Substitutions at the interface between a nanobody and RsfS

The target was the ribosomal silencing factor RsfS from Alphaproteobacteria. Its binding site comprised several strands and the neighboring loops and helices. Every structure and outcome below was predicted, and none came from a binding measurement.

Target sequence: MIPPSSTLADRVYAFLDENKALDIVKIDLEGKSAFADAMIVANGTSGRFVKNLADKLKEFFHKNGYTDIHIEGTTTCDWVLVDGHDVIVHLFRPEIRELYNLEKMWSADFKHVSEA

Starting nanobody sequence: QVQLVESGGGVVQPGRSLRLSCAASGSISIIIEVGWYRQAPGKQRELVASIFNAGGSTNYADSVKGRFTISRDNSKNTMYLQMNSLKPEDTAVYYCYALALVSVNGPVGEVENYWGQGTQVTVSS

Structure prediction before any mutation:
């Protein structure tokens, strides 16, 4: 069966791309995460851009029939839009995303202890 | 590929505490989510606690809220579960897990679940 090509995550990805978000990555979590079915991470060029994009994304969810959208615009710039726990979106400024340094969080000591 | 090894289990009396450790080794991976599941004899594996790395959100099963605390030490590639005020109902094999981003191919990130072998916690008087 060929899906109509538009899961919620796919539509969110396309929306972010159309609105000039950078470095957009979609991560399928279905069946693997206790939190969500998908995670999308993207950057904006500035705090103003990220805030504006988060507002537009909330409107996008509303226009597509989703309610109870949470935006967590905390001091970490983690703009999380929750729609029934299916899709989590994180919008970052580039310097904040590098500060989290997700790639190195659990790998700092692996280079000295190599086991297959 | 990520290898996970639990430690810290044992036999304790009700009301006492244990701290479980989960050490990660192997290939470099970005960890999206870490946590603990447990399985008591004759029961299905259930979530105990987890951390979603981006943003640091935590999730606890209702049965352990206020008694258990999940934490991590990035410098040691280790996650911990502090279990206070243990009850006989906490008796189970505890498994740590990690959800890792194992590749990014253009706009697509791929993930894998990794599980430890389990450590026994027995709470009995």
């Amino acid at each position: 069966m060929i899906p109509p090509s538009s899961t919620l995550a796919d539509r969110v990805y396309a929306f972010l791309d159309e609105n000039k978000a950078l470095d957009i990555v979609k991560i399928d979590l279905e069946g693997k995460s206790a939190f969500a079915d998908a995670m999308i991470v993207a950057n904006g060029t500035s705090g103003r851009f990220v805030k504006n994009l988060a507002d537009k994304l909330k409107e996008f969810f509303h226009k597509n029939g989703y309610t109870d959208i949470h935006i967590e615009g905390t001091t970490t710039c983690d703009w999380v839009l929750v729609d029934g726990h299916d899709v989590i979106v994180h919008l970052f400024r580039p310097e904040i995303r590098e500060l989290y340094n997700l790639e190195k969080m659990w790998s700092a000591d692996f280079k000295h202890v190599s086991e297959a | 590929q990520v290898q996970l090894v639990e430690s810290g289990g044992g036999v304790v009396q009700p009301g006492r505490s244990l701290r479980l450790s989960c050490a990660a080794s192997g290939s470099i991976s970005i960890i999206i989510e870490v946590g603990w599941y447990r399985q008591a004899p004759g029961k299905q594996r259930e979530l105990v606690a987890s951390i979603f790395n981006a943003g640091g959100s935590t999730n606890y099963a209702d049965s352990v809220k206020g008694r258990f605390t999940i934490s991590r030490d990035n410098s040691k590639n280790t996650m911990y579960l502090q279990m206070n005020s243990l009850k006989p109902e906490d008796t189970a094999v505890y498994y740590c897990y990690a959800l890792a981003l194992v590749s990014v191919n253009g706009p697509v990130g791929e993930v894998e679940n990794y599980w430890g072998q389990g450590t026994q916690v027995t709470v009995s008087s």

Residues were numbered sequentially along each chain, not by an antibody scheme. In the starting model, the binder's CDR1 loop and nearby framework lay against target Trp106, CDR1 and CDR2 surrounded target Phe35, and CDR3 ran along the target from Val25 to Ser33. Each step was made from and compared with the best design so far, called the reference.

1. Changing CDR2 glycine 55 to asparagine was predicted to stabilize the complex, and the variant became the reference. Glycine had made no persistent target contact, whereas Asn55 hydrogen-bonded to target Asp83. The amide probably helped by offering a donor to an acidic group, although contacts also changed elsewhere, including a new one between binder Ile30 and target Met105.

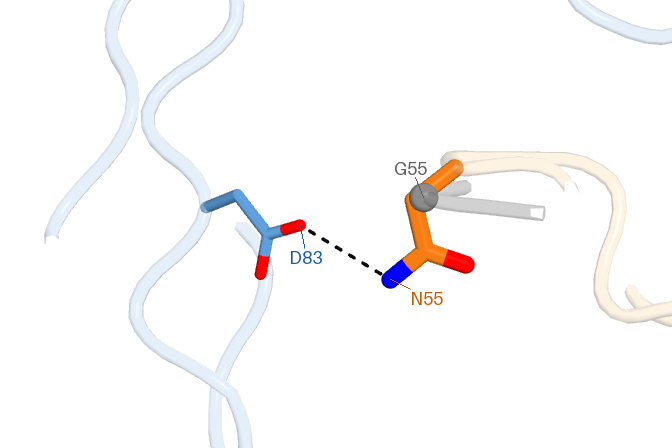
Glycine 55 to asparagine near target Asp83, with the old binder laid onto the new pose, the old residue in gray, the new in orange and the target in blue. Dashes in these pictures mark polar contacts in a single prediction; a bond that most other predictions lack is treated as absent in the text.

2. The substitution of CDR2 phenylalanine 52 to tyrosine was computed to be favorable and was carried forward. The ring stayed against target Phe35 and Ile88, left Leu29 and Ala36, and gained packing and a hydrogen bond with His90. The added hydroxyl plausibly suited this polar edge of a hydrophobic patch. Elsewhere, binder Glu33 gained a hydrogen bond to the backbone of target Ala34, while binder Asn55 lost its bond to target Asp83.

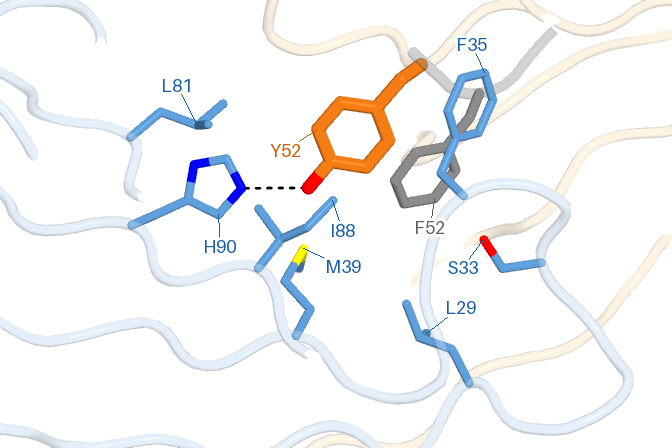
Phenylalanine 52 to tyrosine, with target residues including Phe35, Ile88 and His90.

3. Converting CDR3 asparagine 113 to serine left the modelled interface about as good as before, and the reference was kept. Both side chains only grazed target Lys32, so exchanging one small polar group for another probably mattered little.

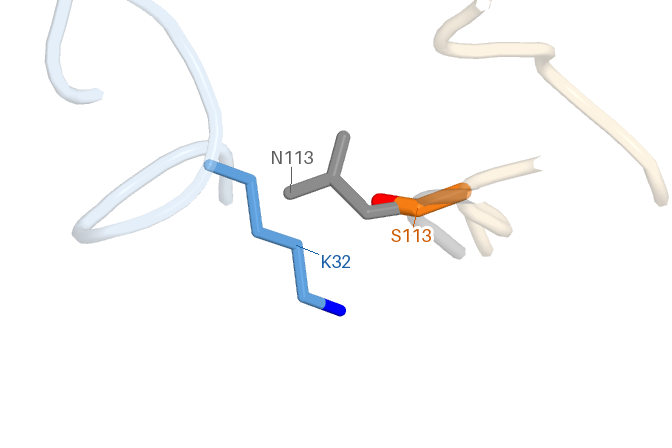
Asparagine 113 to serine beside target Lys32.

4. CDR1 isoleucine 30 to leucine was combined with CDR2 asparagine 55 to leucine and serine 57 to alanine. The variant was inferior by the score and was set aside. Leu30 packed against target Leu102 and Met105, where isoleucine had only brushed Asn101 and Lys104, and position 57 remained marginal to target Phe35. Leu55 kept contact with target Leu81 but could not reproduce the hydrogen bond that Asn55 now made to target Glu72. That loss may have outweighed the added packing, though the substitutions were not separated.

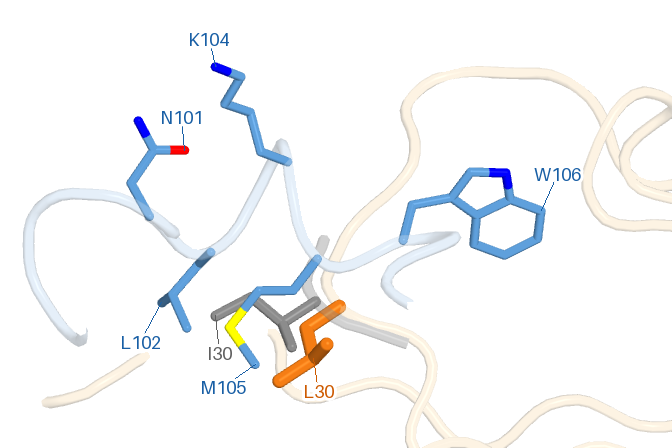
Isoleucine 30 to leucine, with target Asn101, Leu102, Lys104, Met105 and Trp106.

5. Together, CDR1 serine 29 to arginine, CDR1 glutamate 33 to phenylalanine and CDR2 asparagine 59 to threonine were predicted to destabilize the complex greatly, and none was kept. The binder shifted, and each position lost hydrogen bonding: 29 with the backbone of target Trp106, 33 with target Ser33 and the Ala34 backbone, and 59 with that same Ala34 backbone. Phe33 lay against target Leu29, Ser33 and Phe35, but its ring could not replace a carboxylate as an acceptor. Stripping polar partners from this target loop was one likely cause.

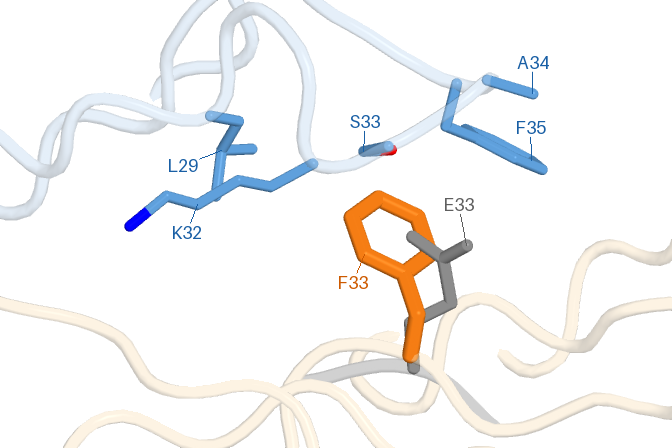
Glutamate 33 to phenylalanine beside target Leu29 and the loop from Lys32 to Phe35.

6. The change of CDR3 valine 102 to threonine was computed to be neutral, so the reference stood. Neither of these similarly shaped residues held a contact with the target, which probably explained the indifference to a new hydroxyl.

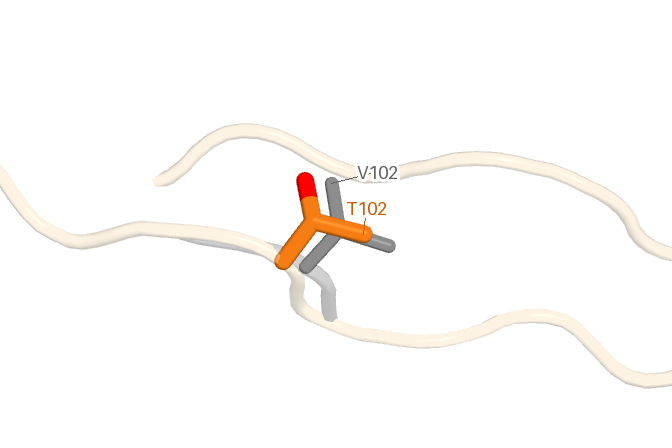
Valine 102 to threonine, with no target residue near enough to be drawn.

7. Shortening CDR1 isoleucine 28 to valine made no appreciable difference to the score and was not adopted. Isoleucine had rested on target Trp106, and valine rested on Lys104 instead. One packing contact may have compensated for the other.

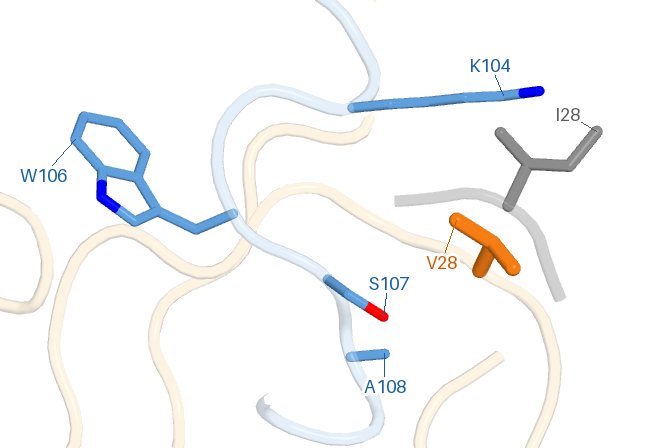
Isoleucine 28 to valine, with target Lys104, Trp106, Ser107 and Ala108.

8. With CDR1 isoleucine 30 to aspartate, CDR3 leucine 99 to lysine and CDR3 leucine 101 to phenylalanine, the modelled interface deteriorated sharply, and the reference was retained. The variant could not be placed reliably on the target, so its contacts were unknown. Previously, Leu99 had packed against target Lys32 and Ser33, Leu101 had met target Ile27, and Ile30 had been peripheral. Charge repulsion near Lys32 or crowding near Ile27 could have contributed, but neither was established.

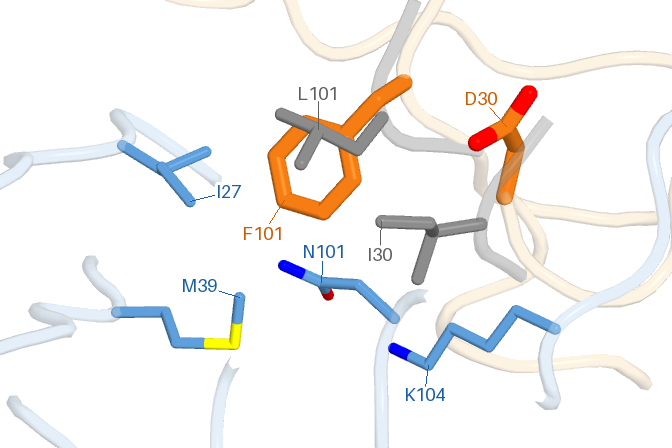
Isoleucine 30 to aspartate and leucine 101 to phenylalanine, laid onto the earlier pose with target Ile27, Met39, Asn101 and Lys104.

9. CDR1 isoleucine 30 to glycine was combined with CDR2 asparagine 53 to leucine and CDR3 leucine 101 to isoleucine. The modelled interface improved, and all three entered the reference. Gly30 formed a main-chain hydrogen bond with target Glu103, perhaps because glycine allowed a conformation less accessible to isoleucine. Leu53 reached target Trp106, where asparagine had lacked a stable partner, and Ile101 kept target Ile27 while adding Leu102. Both backbone pairing and fuller hydrophobic packing may have helped, and no single substitution could be credited.

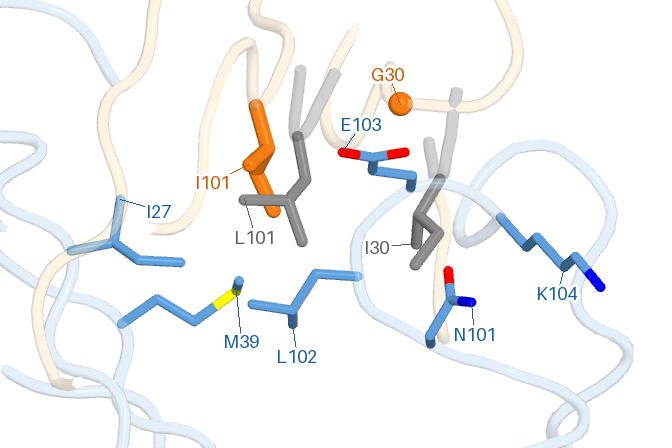
Isoleucine 30 to glycine and leucine 101 to isoleucine, with target residues including Ile27, Leu102 and Glu103.

10. Enlarging CDR2 alanine 54 to phenylalanine was computed to be unfavorable, and alanine was kept. Its methyl group had sat just within reach of target Trp79, Leu81, His90 and Phe110. The ring packed against target Met39, Trp79 and His90, but binder Ile32 lost contact with target Met105. The extra bulk may therefore have disturbed the neighboring fit.

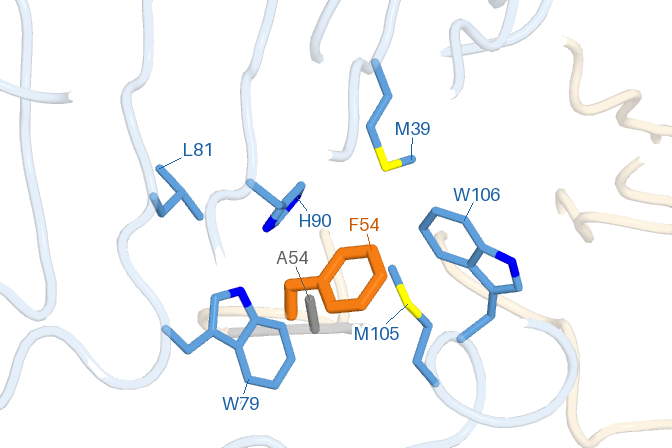
Alanine 54 to phenylalanine among target residues including Met39, Trp79, His90 and Met105.

11. A variant carrying CDR1 serine 29 to threonine was level with the reference by the score and did not replace it. Ser29 had hydrogen-bonded to the target backbone at Glu103 and, through its own main chain, at Met105 and Trp106. Thr29 simply packed against Glu103. The contacts did not explain why losing those bonds cost so little.

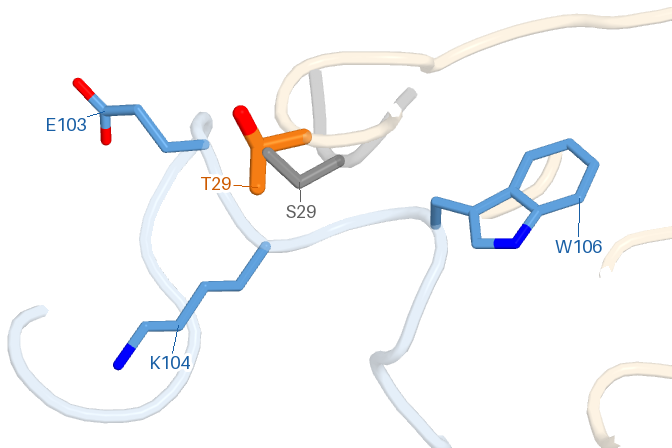
Serine 29 to threonine, with target Glu103, Lys104 and Trp106.

12. Changing CDR2 asparagine 59 to isoleucine was predicted neither to stabilize nor to destabilize the complex, and asparagine stayed. Packing against target Phe35 persisted, while the hydrogen bond to the Ala34 backbone disappeared. That bond was possibly dispensable, or was offset by a new one from binder Asn113 to the backbone of target Lys32.

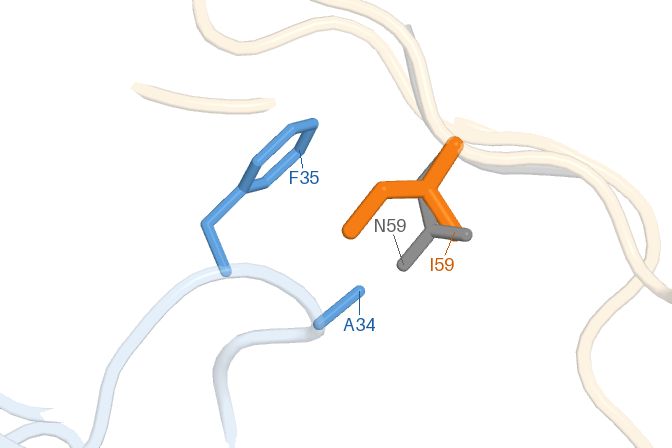
Asparagine 59 to isoleucine beside target Ala34 and Phe35.

13. The substitution of CDR2 leucine 53 to isoleucine had essentially no computed effect and was not carried forward. Both isomers lay against target Trp106, which binder Val34 also touched in the variant. The indole apparently accepted either branching pattern in an aliphatic partner.

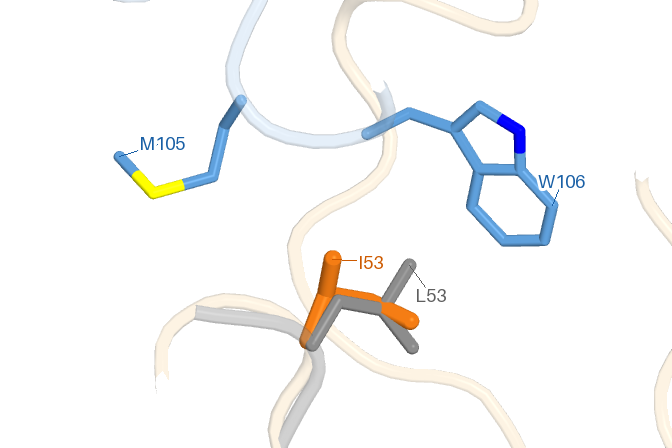
Leucine 53 to isoleucine beside target Met105 and Trp106.

14. CDR1 glutamate 33 to tyrosine, with CDR2 isoleucine 51 to phenylalanine and tyrosine 52 to glutamine, was far inferior by the score and was discarded. No dependable binding geometry emerged. In the reference, Glu33 had hydrogen-bonded to target Ser33 and Ala34, Tyr52 had engaged target Phe35, Ile88 and His90, and Ile51 had scarcely reached Phe35. Removing the carboxylate and the aromatic ring together plausibly undermined this region, although a contribution from Phe51 could not be excluded.

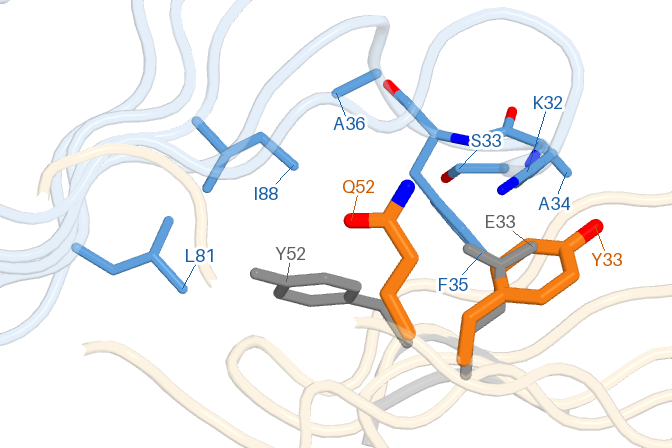
Tyrosine 52 to glutamine and glutamate 33 to tyrosine, laid onto the earlier pose with target Lys32 through Ala36, Leu81 and Ile88.

15. Converting CDR3 proline 107 to alanine was computed to be neutral, leaving the reference unchanged. Alanine preserved both the packing against target Tyr13 and the main-chain hydrogen bond with target Lys26, which suggested that neither required the proline ring.

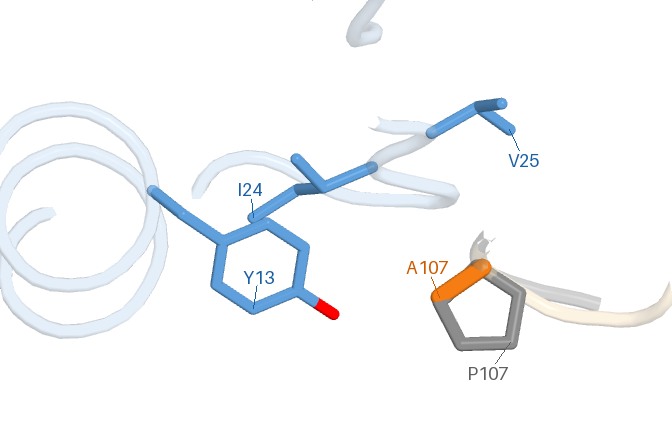
Proline 107 to alanine, with target Tyr13, Ile24 and Val25.

16. After CDR2 leucine 53 to glutamate, CDR3 isoleucine 101 to leucine and CDR3 glutamate 110 to threonine, the modelled interface deteriorated, and the set was dropped. Glu53 did not maintain the contact with target Trp106, Leu101 kept target Ile27 but lost Leu102, and Thr110 gave up a faint contact with Ile27. The binder also moved, and its Ile28 and Asn77 left Trp106. A charge beside the indole was a plausible cause, but could not be separated from the CDR3 changes.

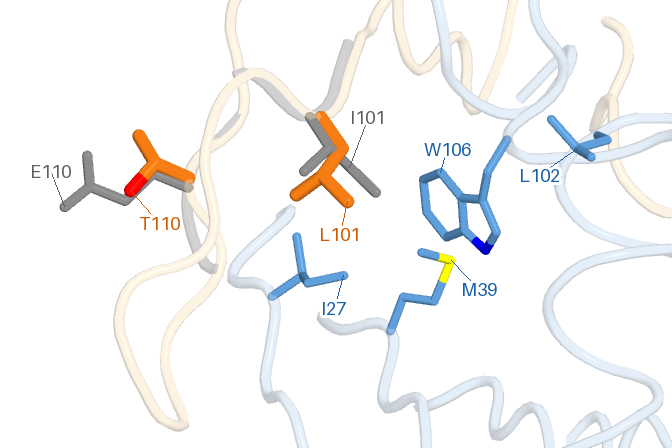
Isoleucine 101 to leucine and glutamate 110 to threonine, with target Ile27, Met39, Leu102 and Trp106.

17. The change of CDR3 leucine 99 to phenylalanine was predicted to destabilize the complex, so leucine remained. The ring kept target Lys32 and Ser33 and added Leu29. However, binder Leu47 lost its packing against target Ala34, and binder Asn59 and Val111 lost their hydrogen bonds to target Ala34 and Lys32, respectively. The larger side chain probably unsettled the fit around this loop.

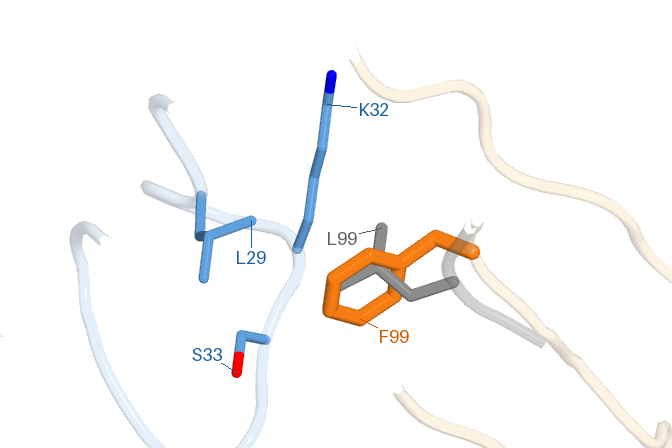
Leucine 99 to phenylalanine beside target Leu29, Lys32 and Ser33.

18. Changing CDR2 asparagine 55 to lysine was computed to be unfavorable, and the reference was kept. Asn55 had hydrogen-bonded to target Glu72 and packed against Glu72, Leu81 and Phe110. Lysine formed salt bridges with target Glu72 and Asp83 but no longer touched Phe110. The charge pairing may not have repaid that loss and the cost of desolvating and ordering a long side chain.

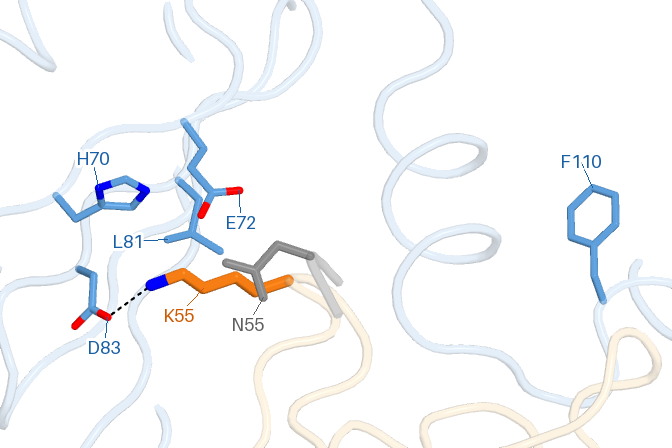
Asparagine 55 to lysine, with target His70, Glu72, Leu81, Asp83 and Phe110.

The best design overall was the reference established in step 9, which was far superior to the start by the score and had a confidently predicted interface. It carried isoleucine 30 to glycine, phenylalanine 52 to tyrosine, asparagine 53 to leucine, glycine 55 to asparagine and leucine 101 to isoleucine.

Final nanobody sequence: QVQLVESGGGVVQPGRSLRLSCAASGSISGIIEVGWYRQAPGKQRELVASIYLANGSTNYADSVKGRFTISRDNSKNTMYLQMNSLKPEDTAVYYCYALAIVSVNGPVGEVENYWGQGTQVTVSS

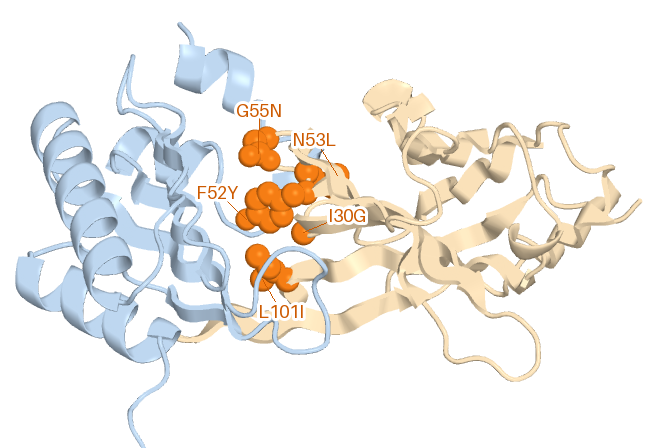
The final complex, with the target in pale blue, the binder in pale orange and the side chains that differ from the start as orange spheres.

For this target, the predictions favored hydrophobic packing bordered by well-placed hydrogen bonds. The clearest preferences, each supported by a single substitution, were for binder Tyr52 against target Phe35, Ile88 and His90, and for a compact, neutral Asn55 beside target Glu72. Binder Gly30, Leu53 and Ile101 were favored as a group, supplying backbone pairing with target Glu103 and aliphatic cover for target Trp106, Ile27 and Leu102. Isoleucine served equally well at position 53. The modelled interface also retained binder Glu33 and Leu99 at the target loop from Lys32 to Phe35, binder Ile31 and Asn77 at target Trp106, and CDR3 backbone bonds to target Lys26.

The predictions disfavored phenylalanine at binder positions 54 and 99 and lysine at 55, even though each made new contacts. Combinations that made position 33 aromatic, removed the ring at 52 or put a charge at 53 also fared poorly, although those effects were not isolated. The single substitutions at binder positions 28, 29, 59, 102, 107 and 113 were tolerated without gain. Overall, the models favored keeping target Phe35 and Trp106 covered and the nearby polar groups paired, without bulk that disturbed neighboring contacts.